# Refining a minibinder against a cupin barrel protein

The target is a Cupin 2 conserved barrel domain-containing protein from the Patescibacteria group, and the sequence shown may be just one domain of it.

Target sequence: MKPQKYSFSETRKVDLGSKVIYEYPTFSKSLSIAKMVVKGRHPKNPETFILEHVCQFVIYILSGSGKIYVGEGCFDMAVGDAVFVPKEHTFAVEGSLEYITVDNPAFFPEQSEEVHEPK

Starting minibinder, 94 residues: SREEEEREIYARMMEILAALIEELAEASDETGGGDEEVEEDLAAARSYLGQVFRAYKAGNIRAAQRVFRRFVDRFRDEIREVGFSESDYRDLAL

The two are predicted to dock like this:
Amino acid sequence: MKPQKYSFSETRKVDLGSKVIYEYPTFSKSLSIAKMVVKGRHPKNPETFILEHVCQFVIYILSGSGKIYVGEGCFDMAVGDAVFVPKEHTFAVEGSLEYITVDNPAFFPEQSEEVHEPK
Amino acid sequence: SREEEEREIYARMMEILAALIEELAEASDETGGGDEEVEEDLAAARSYLGQVFRAYKAGNIRAAQRVFRRFVDRFRDEIREVGFSESDYRDLAL
């Protein structure tokens, strides 16, 4: 593995409406990072959550405030807070938040599922 | 119920696939992406996971189990190395 740096300008923007994702190039198979902006709730439907089958991840709050649902629980989040989401736990994000996620292993879409109940 | 049984089968298949993908991702990083066999294996394992997922979401647990059979046939030794014996998955594969 060689050291690598990627600037924000190299990110790929994905606009999902309630959530904007800035994906950095994949530099590792065991780690990835993205920046997220959420306004409102993502997923938008309050009965919907995201389940990551393979990836565990940390969320770190850069700005704003809100809530992060993890499993059947919920955390109030403010600038500088971090939360750990184990694999096979659902999550959802609510509020006005700008944050990063760091995933282990590196994120890939085939392992991410929208589900209709918390787990 | 049948839905609960199918969900359990799916969850167990996903657990084994995830464990192998984690191991292969670490191996890929250890070689800096330079071991062609590791890269091919990682890509294949990710593809099998996606196929199992799509088959299950389409309501076809038997198709998911047939995909899992191909995954097991290719990766039997590696599955053992990440902690699963044949008895852990024999009933999942068709």

The site was largely made of target loops, including Phe27 to Ser30, His53 and Val54, Lys87 and Glu88, and Pro105 to Phe108, followed by a short helix and strand running to Glu113. The binder met it with helices 1 and 2.

All structures and verdicts here came from computation, and no affinity was measured. In each round, a script mutated the parent sequence, meaning the best design up to that point.

## 1. Asp29Glu

Asp29Glu, in binder helix 1, was disfavored by the calculation. The aspartate had hydrogen-bonded to target Ser28 and Ser30 and to the backbone of Lys29 and Ser30. Glutamate kept only the bond to Ser28, and binder Glu22 lost contact with target Pro105. The extra methylene probably carried the carboxylate past its partners.

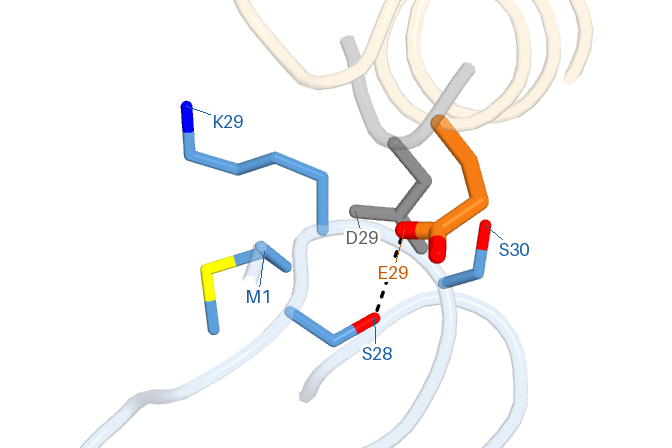
Asp29Glu beside target Ser28, Lys29 and Ser30, with the old side chain gray, the new one orange and target residues blue. Only one of the repeated predictions is pictured each time, with dashes for its possible hydrogen bonds; the text follows the consensus of the predictions, so the two can differ.

## 2. Ser28Glu and Arg46Asp

The calculation strongly disfavored Ser28Glu in helix 1 with Arg46Asp in helix 2. Binder Ser28 had rested against target Lys29, and Arg46 against target Phe108. The mutant could not be placed reliably, so neither new acid could be singled out as the cause.

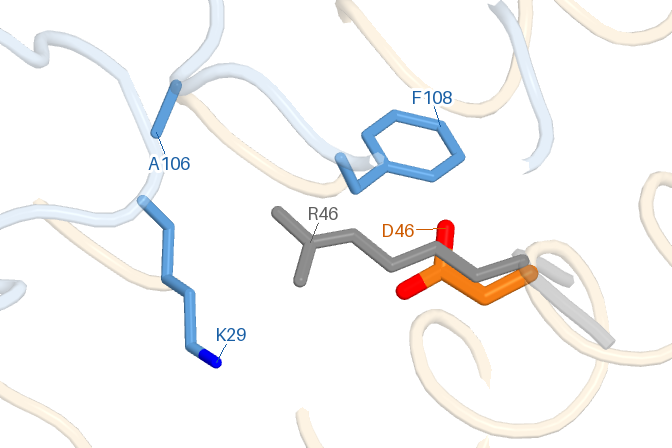
Arg46Asp near target Lys29, Ala106 and Phe108.

## 3. Ser28Asp and Leu49Phe

Ser28Asp paired with Leu49Phe was also heavily disfavored, and its position on the target was uncertain. Leu49, in binder helix 2, had lain against target Glu110 and Gln111. A rigid ring may have crowded that space, or an acid may have suited binder position 28 poorly.

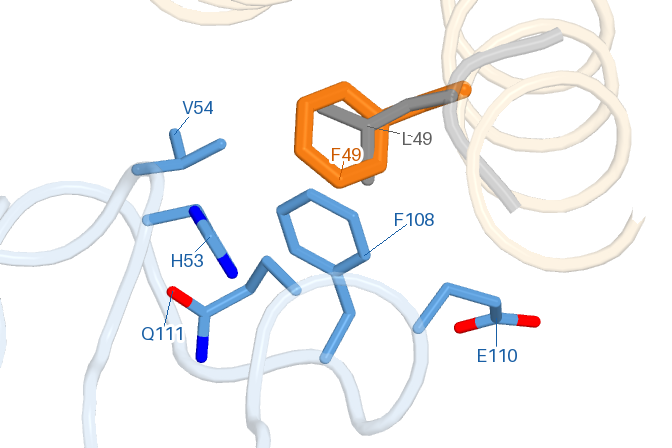
Leu49Phe near target Phe108, Glu110 and Gln111.

## 4. Met14Leu and Phe53Tyr

Together, Met14Leu in helix 1 and Phe53Tyr in helix 2 were disfavored. The new side chains kept the old partners, target His53 and Glu113 respectively, but binder Tyr10 lost its hydrogen bond to His53. That loss may have mattered, though it could not be traced to either mutation.

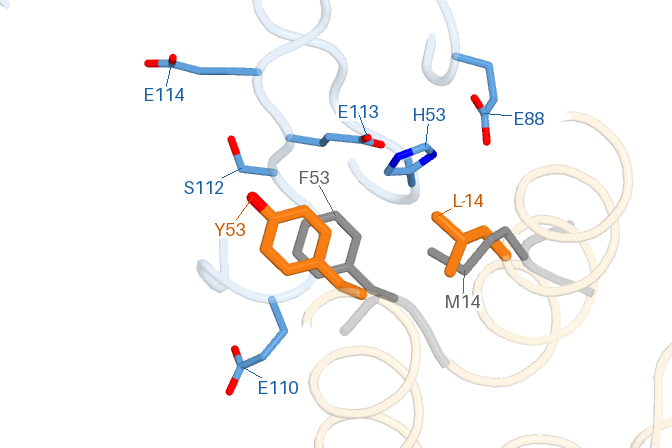
Met14Leu and Phe53Tyr with target His53, Glu88 and Glu113.

## 5. Ser28Tyr

The calculation favored Ser28Tyr, which was carried forward. Like serine, the tyrosine touched target Lys29, but its ring presumably covered more of the lysine's hydrocarbon stem. Binder Ala25 also gained a backbone hydrogen bond with target Ser30. The gain came despite binder Arg46 now lying near the similarly charged Lys29.

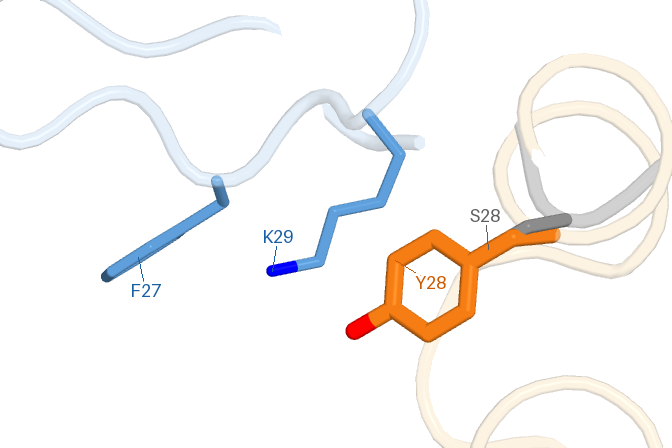
Ser28Tyr beside target Phe27 and Lys29.

## 6. Asp29Asn

Asp29Asn was strongly disfavored. In the new parent sequence, the aspartate held its hydrogen bonds to the target's Ser28 to Ser30 loop and also met target Met1, backbone to backbone. With asparagine, no dependable arrangement emerged. The two residues are similar in size, so the loop seemed to need a charged group with both oxygens accepting hydrogen bonds.

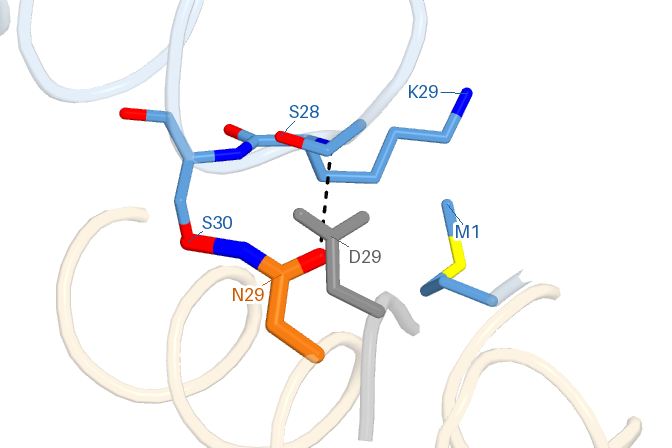
Asp29Asn with target Met1, Ser28, Lys29 and Ser30.

## 7. Tyr10Arg and Leu49Val

Tyr10Arg in helix 1, combined with Leu49Val, was favored, and both entered the parent sequence. Tyr10 had hydrogen-bonded to target His53 and Glu113, whereas arginine found no lasting partner. Leu49 had touched only target Gln111 in this parent, while valine reached Phe108 and Glu110 too.

Binder Phe53 moved from target Glu113 to His53, and binder Lys57 lost its salt bridge with Glu113. The compact valine may have let helix 2 settle more snugly, but neither mutation was tested alone.

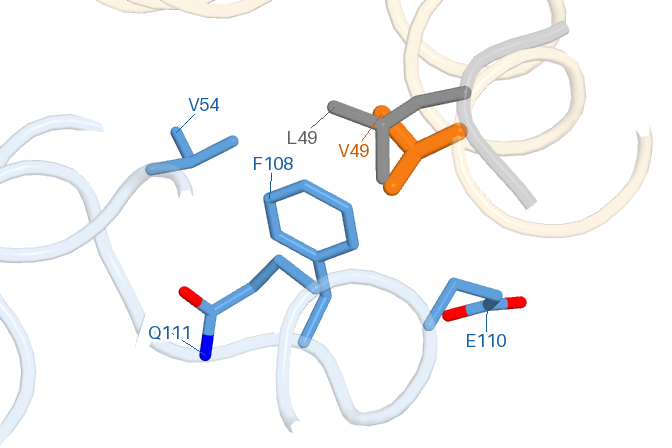
Leu49Val among target Val54, Phe108, Glu110 and Gln111.

## 8. Ile21Leu and Glu26Asp

Ile21Leu and Glu26Asp, both in helix 1, were disfavored by a wide margin. Leucine kept isoleucine's contacts with target Val54 and Phe108. Aspartate hydrogen-bonded to target Ser30, which glutamate had only grazed, while binder Glu22 lost target Pro105. These small changes did not explain so large a setback.

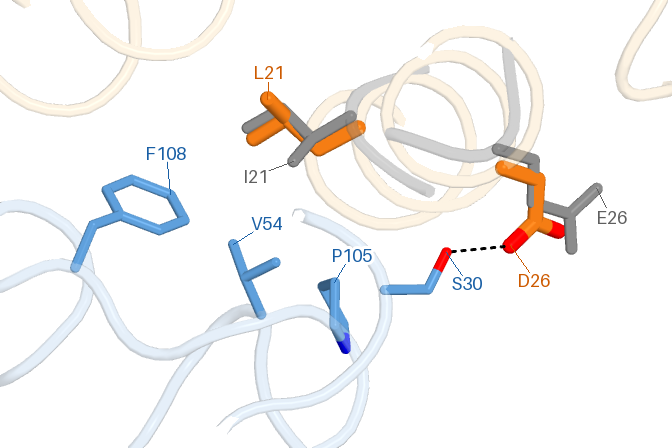
Ile21Leu and Glu26Asp with target Ser30, Val54, Pro105 and Phe108.

## 9. Arg46Asn

The calculation disfavored Arg46Asn. Asparagine removed the positive charge near target Lys29 and still touched target Phe108. Arginine's longer chain probably covered that ring better, outweighing any repulsion.

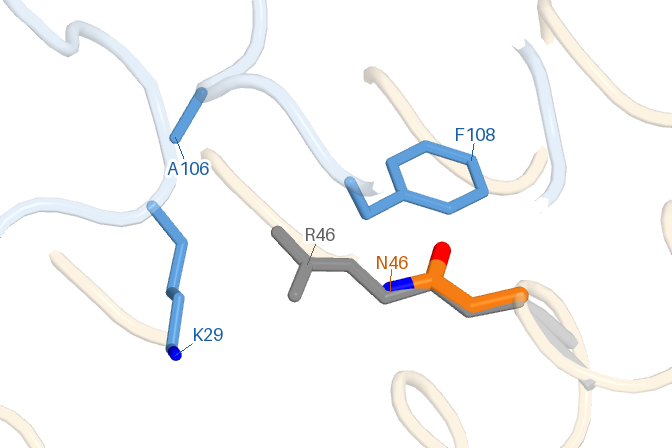
Arg46Asn near target Lys29 and Phe108.

## 10. Met14Ala

Met14Ala made no real difference and was not kept. Methionine had leaned on target His53, while alanine touched target Glu88. Binder Val49 traded target Glu110 for Val54. A large side chain appeared dispensable at binder position 14.

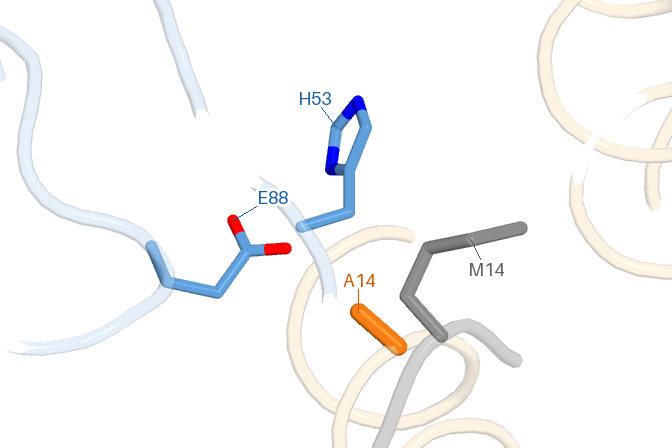
Met14Ala near target His53 and Glu88.

## 11. Phe53Arg

Phe53Arg was favored by the calculation and joined the parent sequence. The binder's phenylalanine had simply rested on target His53. Arginine formed a salt bridge with target Glu113 and hydrogen-bonded to the backbone of Glu110 and Ser112. A long, positive hydrogen-bond donor likely suited this acidic stretch, whose Glu113 had lost its binder partners in round 7.

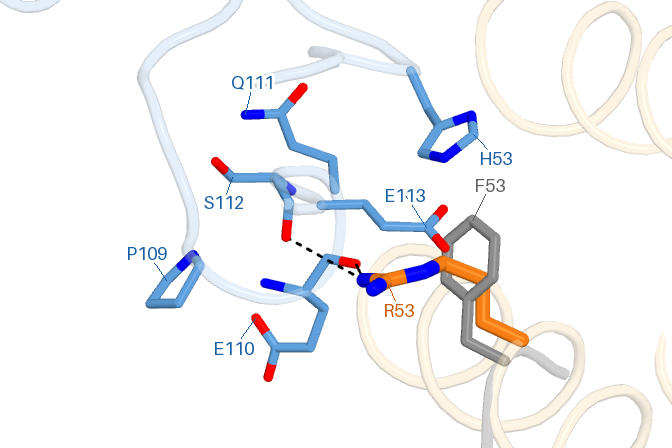
Phe53Arg with target His53, Glu110, Ser112 and Glu113.

## 12. Glu26Arg and Tyr28Phe

The calculation was indifferent to Glu26Arg with Tyr28Phe, so the parent sequence stood. Binder position 26 only brushed target Ser30 with either charge. Phenylalanine lay against target Phe27 and Lys29 just as tyrosine did, suggesting that the ring mattered more than the hydroxyl.

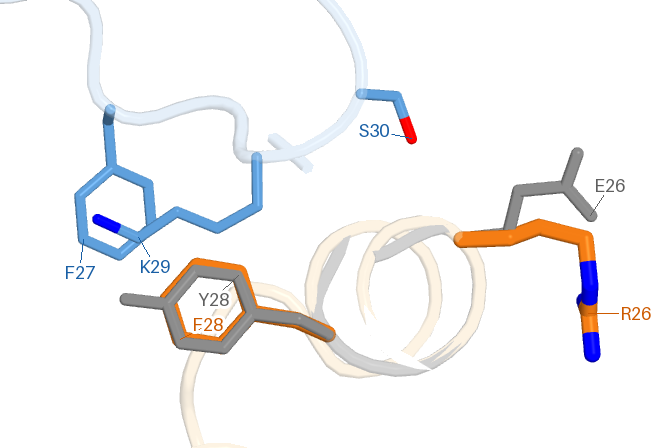
Glu26Arg and Tyr28Phe beside target Phe27, Lys29 and Ser30.

## 13. Asp29Glu

Tried on the current parent sequence, Asp29Glu was strongly disfavored. Glutamate kept a hydrogen bond to the backbone of target Lys29 but lost those to Met1, Ser28 and Ser30. Binder Ala25 also lost its backbone bond with Ser30. Again, the right charge seemed insufficient at the wrong length.

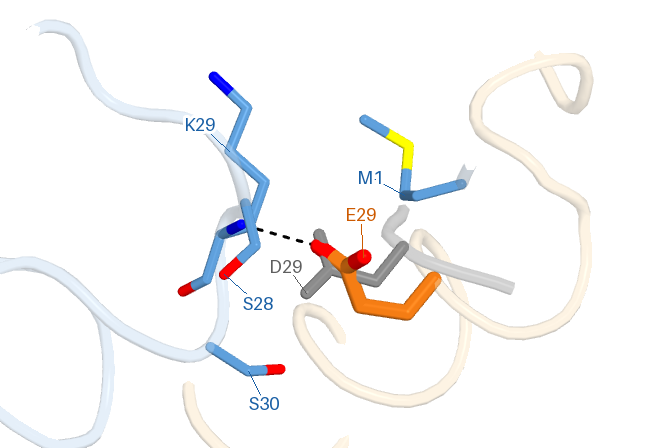
Asp29Glu against target Met1, Ser28, Lys29 and Ser30.

## 14. Asp29Ser

The calculation weighed heavily against Asp29Ser. Of the aspartate's network, only a hydrogen bond to target Ser30 survived. A short, neutral hydroxyl apparently could not span the loop as the carboxylate had.

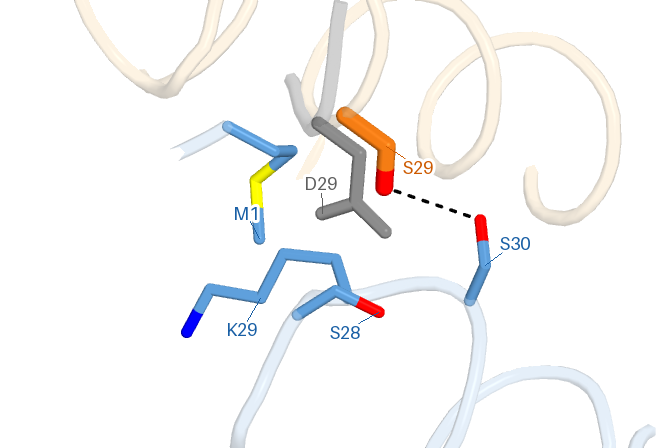
Asp29Ser near target Met1, Ser28, Lys29 and Ser30.

## 15. Glu30Asp

Glu30Asp, in helix 1, was neither favored nor disfavored, and was left out. The glutamate had only skimmed target Met1, and aspartate made no consistent contact. This binder position seemed to lie outside the working interface.

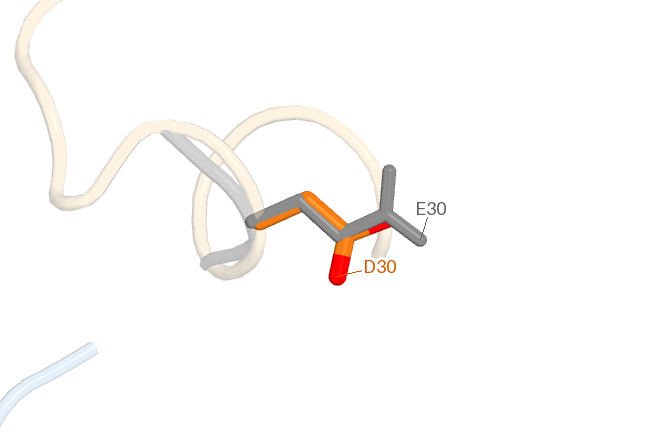
Glu30Asp, with no target residue close enough to be drawn.

## 16. Ala25Arg

Ala25Arg, also in helix 1, was sharply disfavored. Alanine had nestled against target Lys29 while making its backbone bond with Ser30. The mutant yielded no trustworthy complex, plausibly because arginine was too large for this close approach.

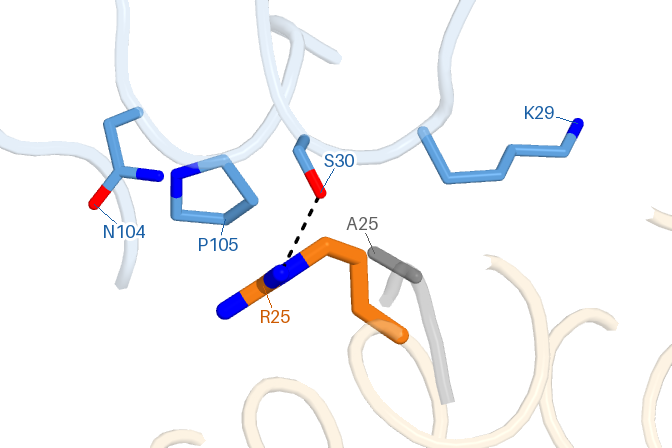
Ala25Arg among target Lys29, Ser30, Asn104 and Pro105.

## 17. Ala25Ile

The calculation strongly disfavored Ala25Ile. Isoleucine touched target Lys29, Ser30 and Pro105, but the backbone bond disappeared. Binder Ile21, Glu22 and Asp29 lost contact with target Phe108, Pro105 and Met1, respectively. The added bulk seemed to wedge helix 1 away, so extra local contacts came at its neighbors' expense.

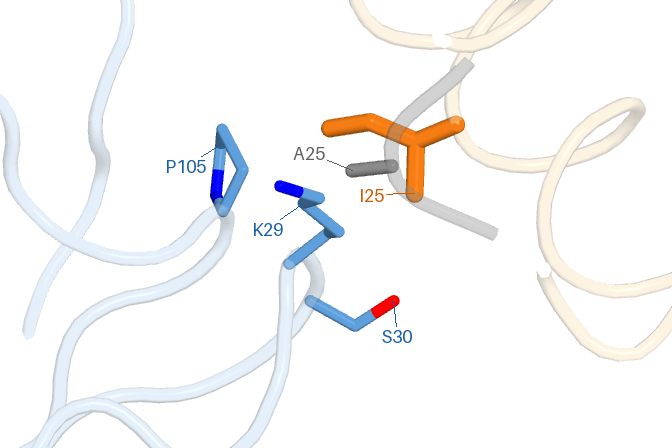
Ala25Ile beside target Lys29, Ser30 and Pro105.

## 18. Asp29Tyr and Gly32Lys

Asp29Tyr with Gly32Lys, in the loop after helix 1, was markedly disfavored. Tyrosine touched only target Met1 and made none of aspartate's hydrogen bonds. Glycine had grazed target Met1 and Phe27, and lysine grazed only Met1. Earlier rounds pointed to the lost aspartate, although the lysine's share was unknown.

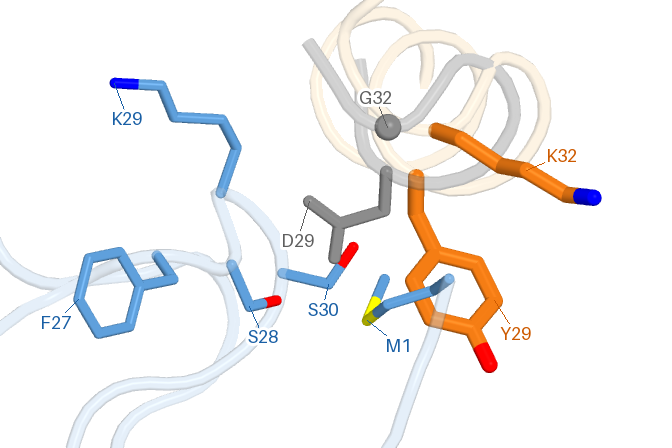
Asp29Tyr and Gly32Lys with target Met1 and Phe27 to Ser30.

## What the predictions favored

The best design came from round 11 and carried Tyr10Arg, Ser28Tyr, Leu49Val and Phe53Arg. The calculation strongly favored it over the start, and its interface was predicted with confidence.

Final sequence: SREEEEREIRARMMEILAALIEELAEAYDETGGGDEEVEEDLAAARSYVGQVRRAYKAGNIRAAQRVFRRFVDRFRDEIREVGFSESDYRDLAL

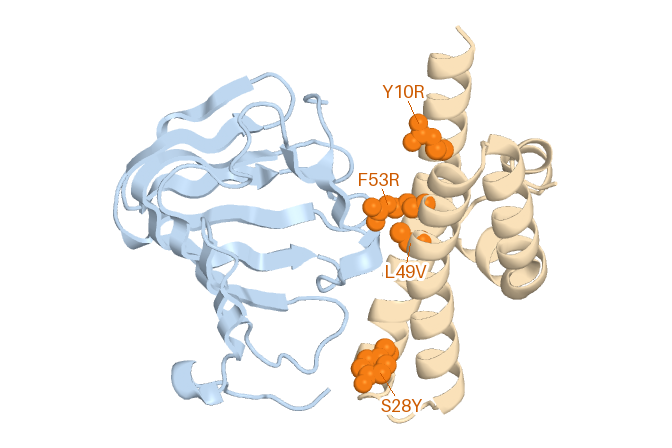
The final complex, with the target pale blue, the binder pale orange and side chains that differ from the start as orange spheres.

At the target's Phe27 to Ser30 loop, the predictions favored binder Asp29 for hydrogen bonding, a small Ala25 for close approach, and an aromatic ring at position 28. Around target Val54 and Phe108, they favored a design with binder Ile21, a long Arg46 and a compact Val49, though the evidence for positions 21 and 49 came from paired mutations. At the target's acidic Glu110 to Glu113 stretch, they favored binder Arg53.

Binder Ala18, Glu22 and Leu42 also met target Val54, Lys87 and Lys29, respectively, but were never varied. Binder positions 14 and 30 tolerated smaller residues. The changes to avoid, by these predictions, were replacing Asp29 even with a close relative, enlarging Ala25 and shortening Arg46.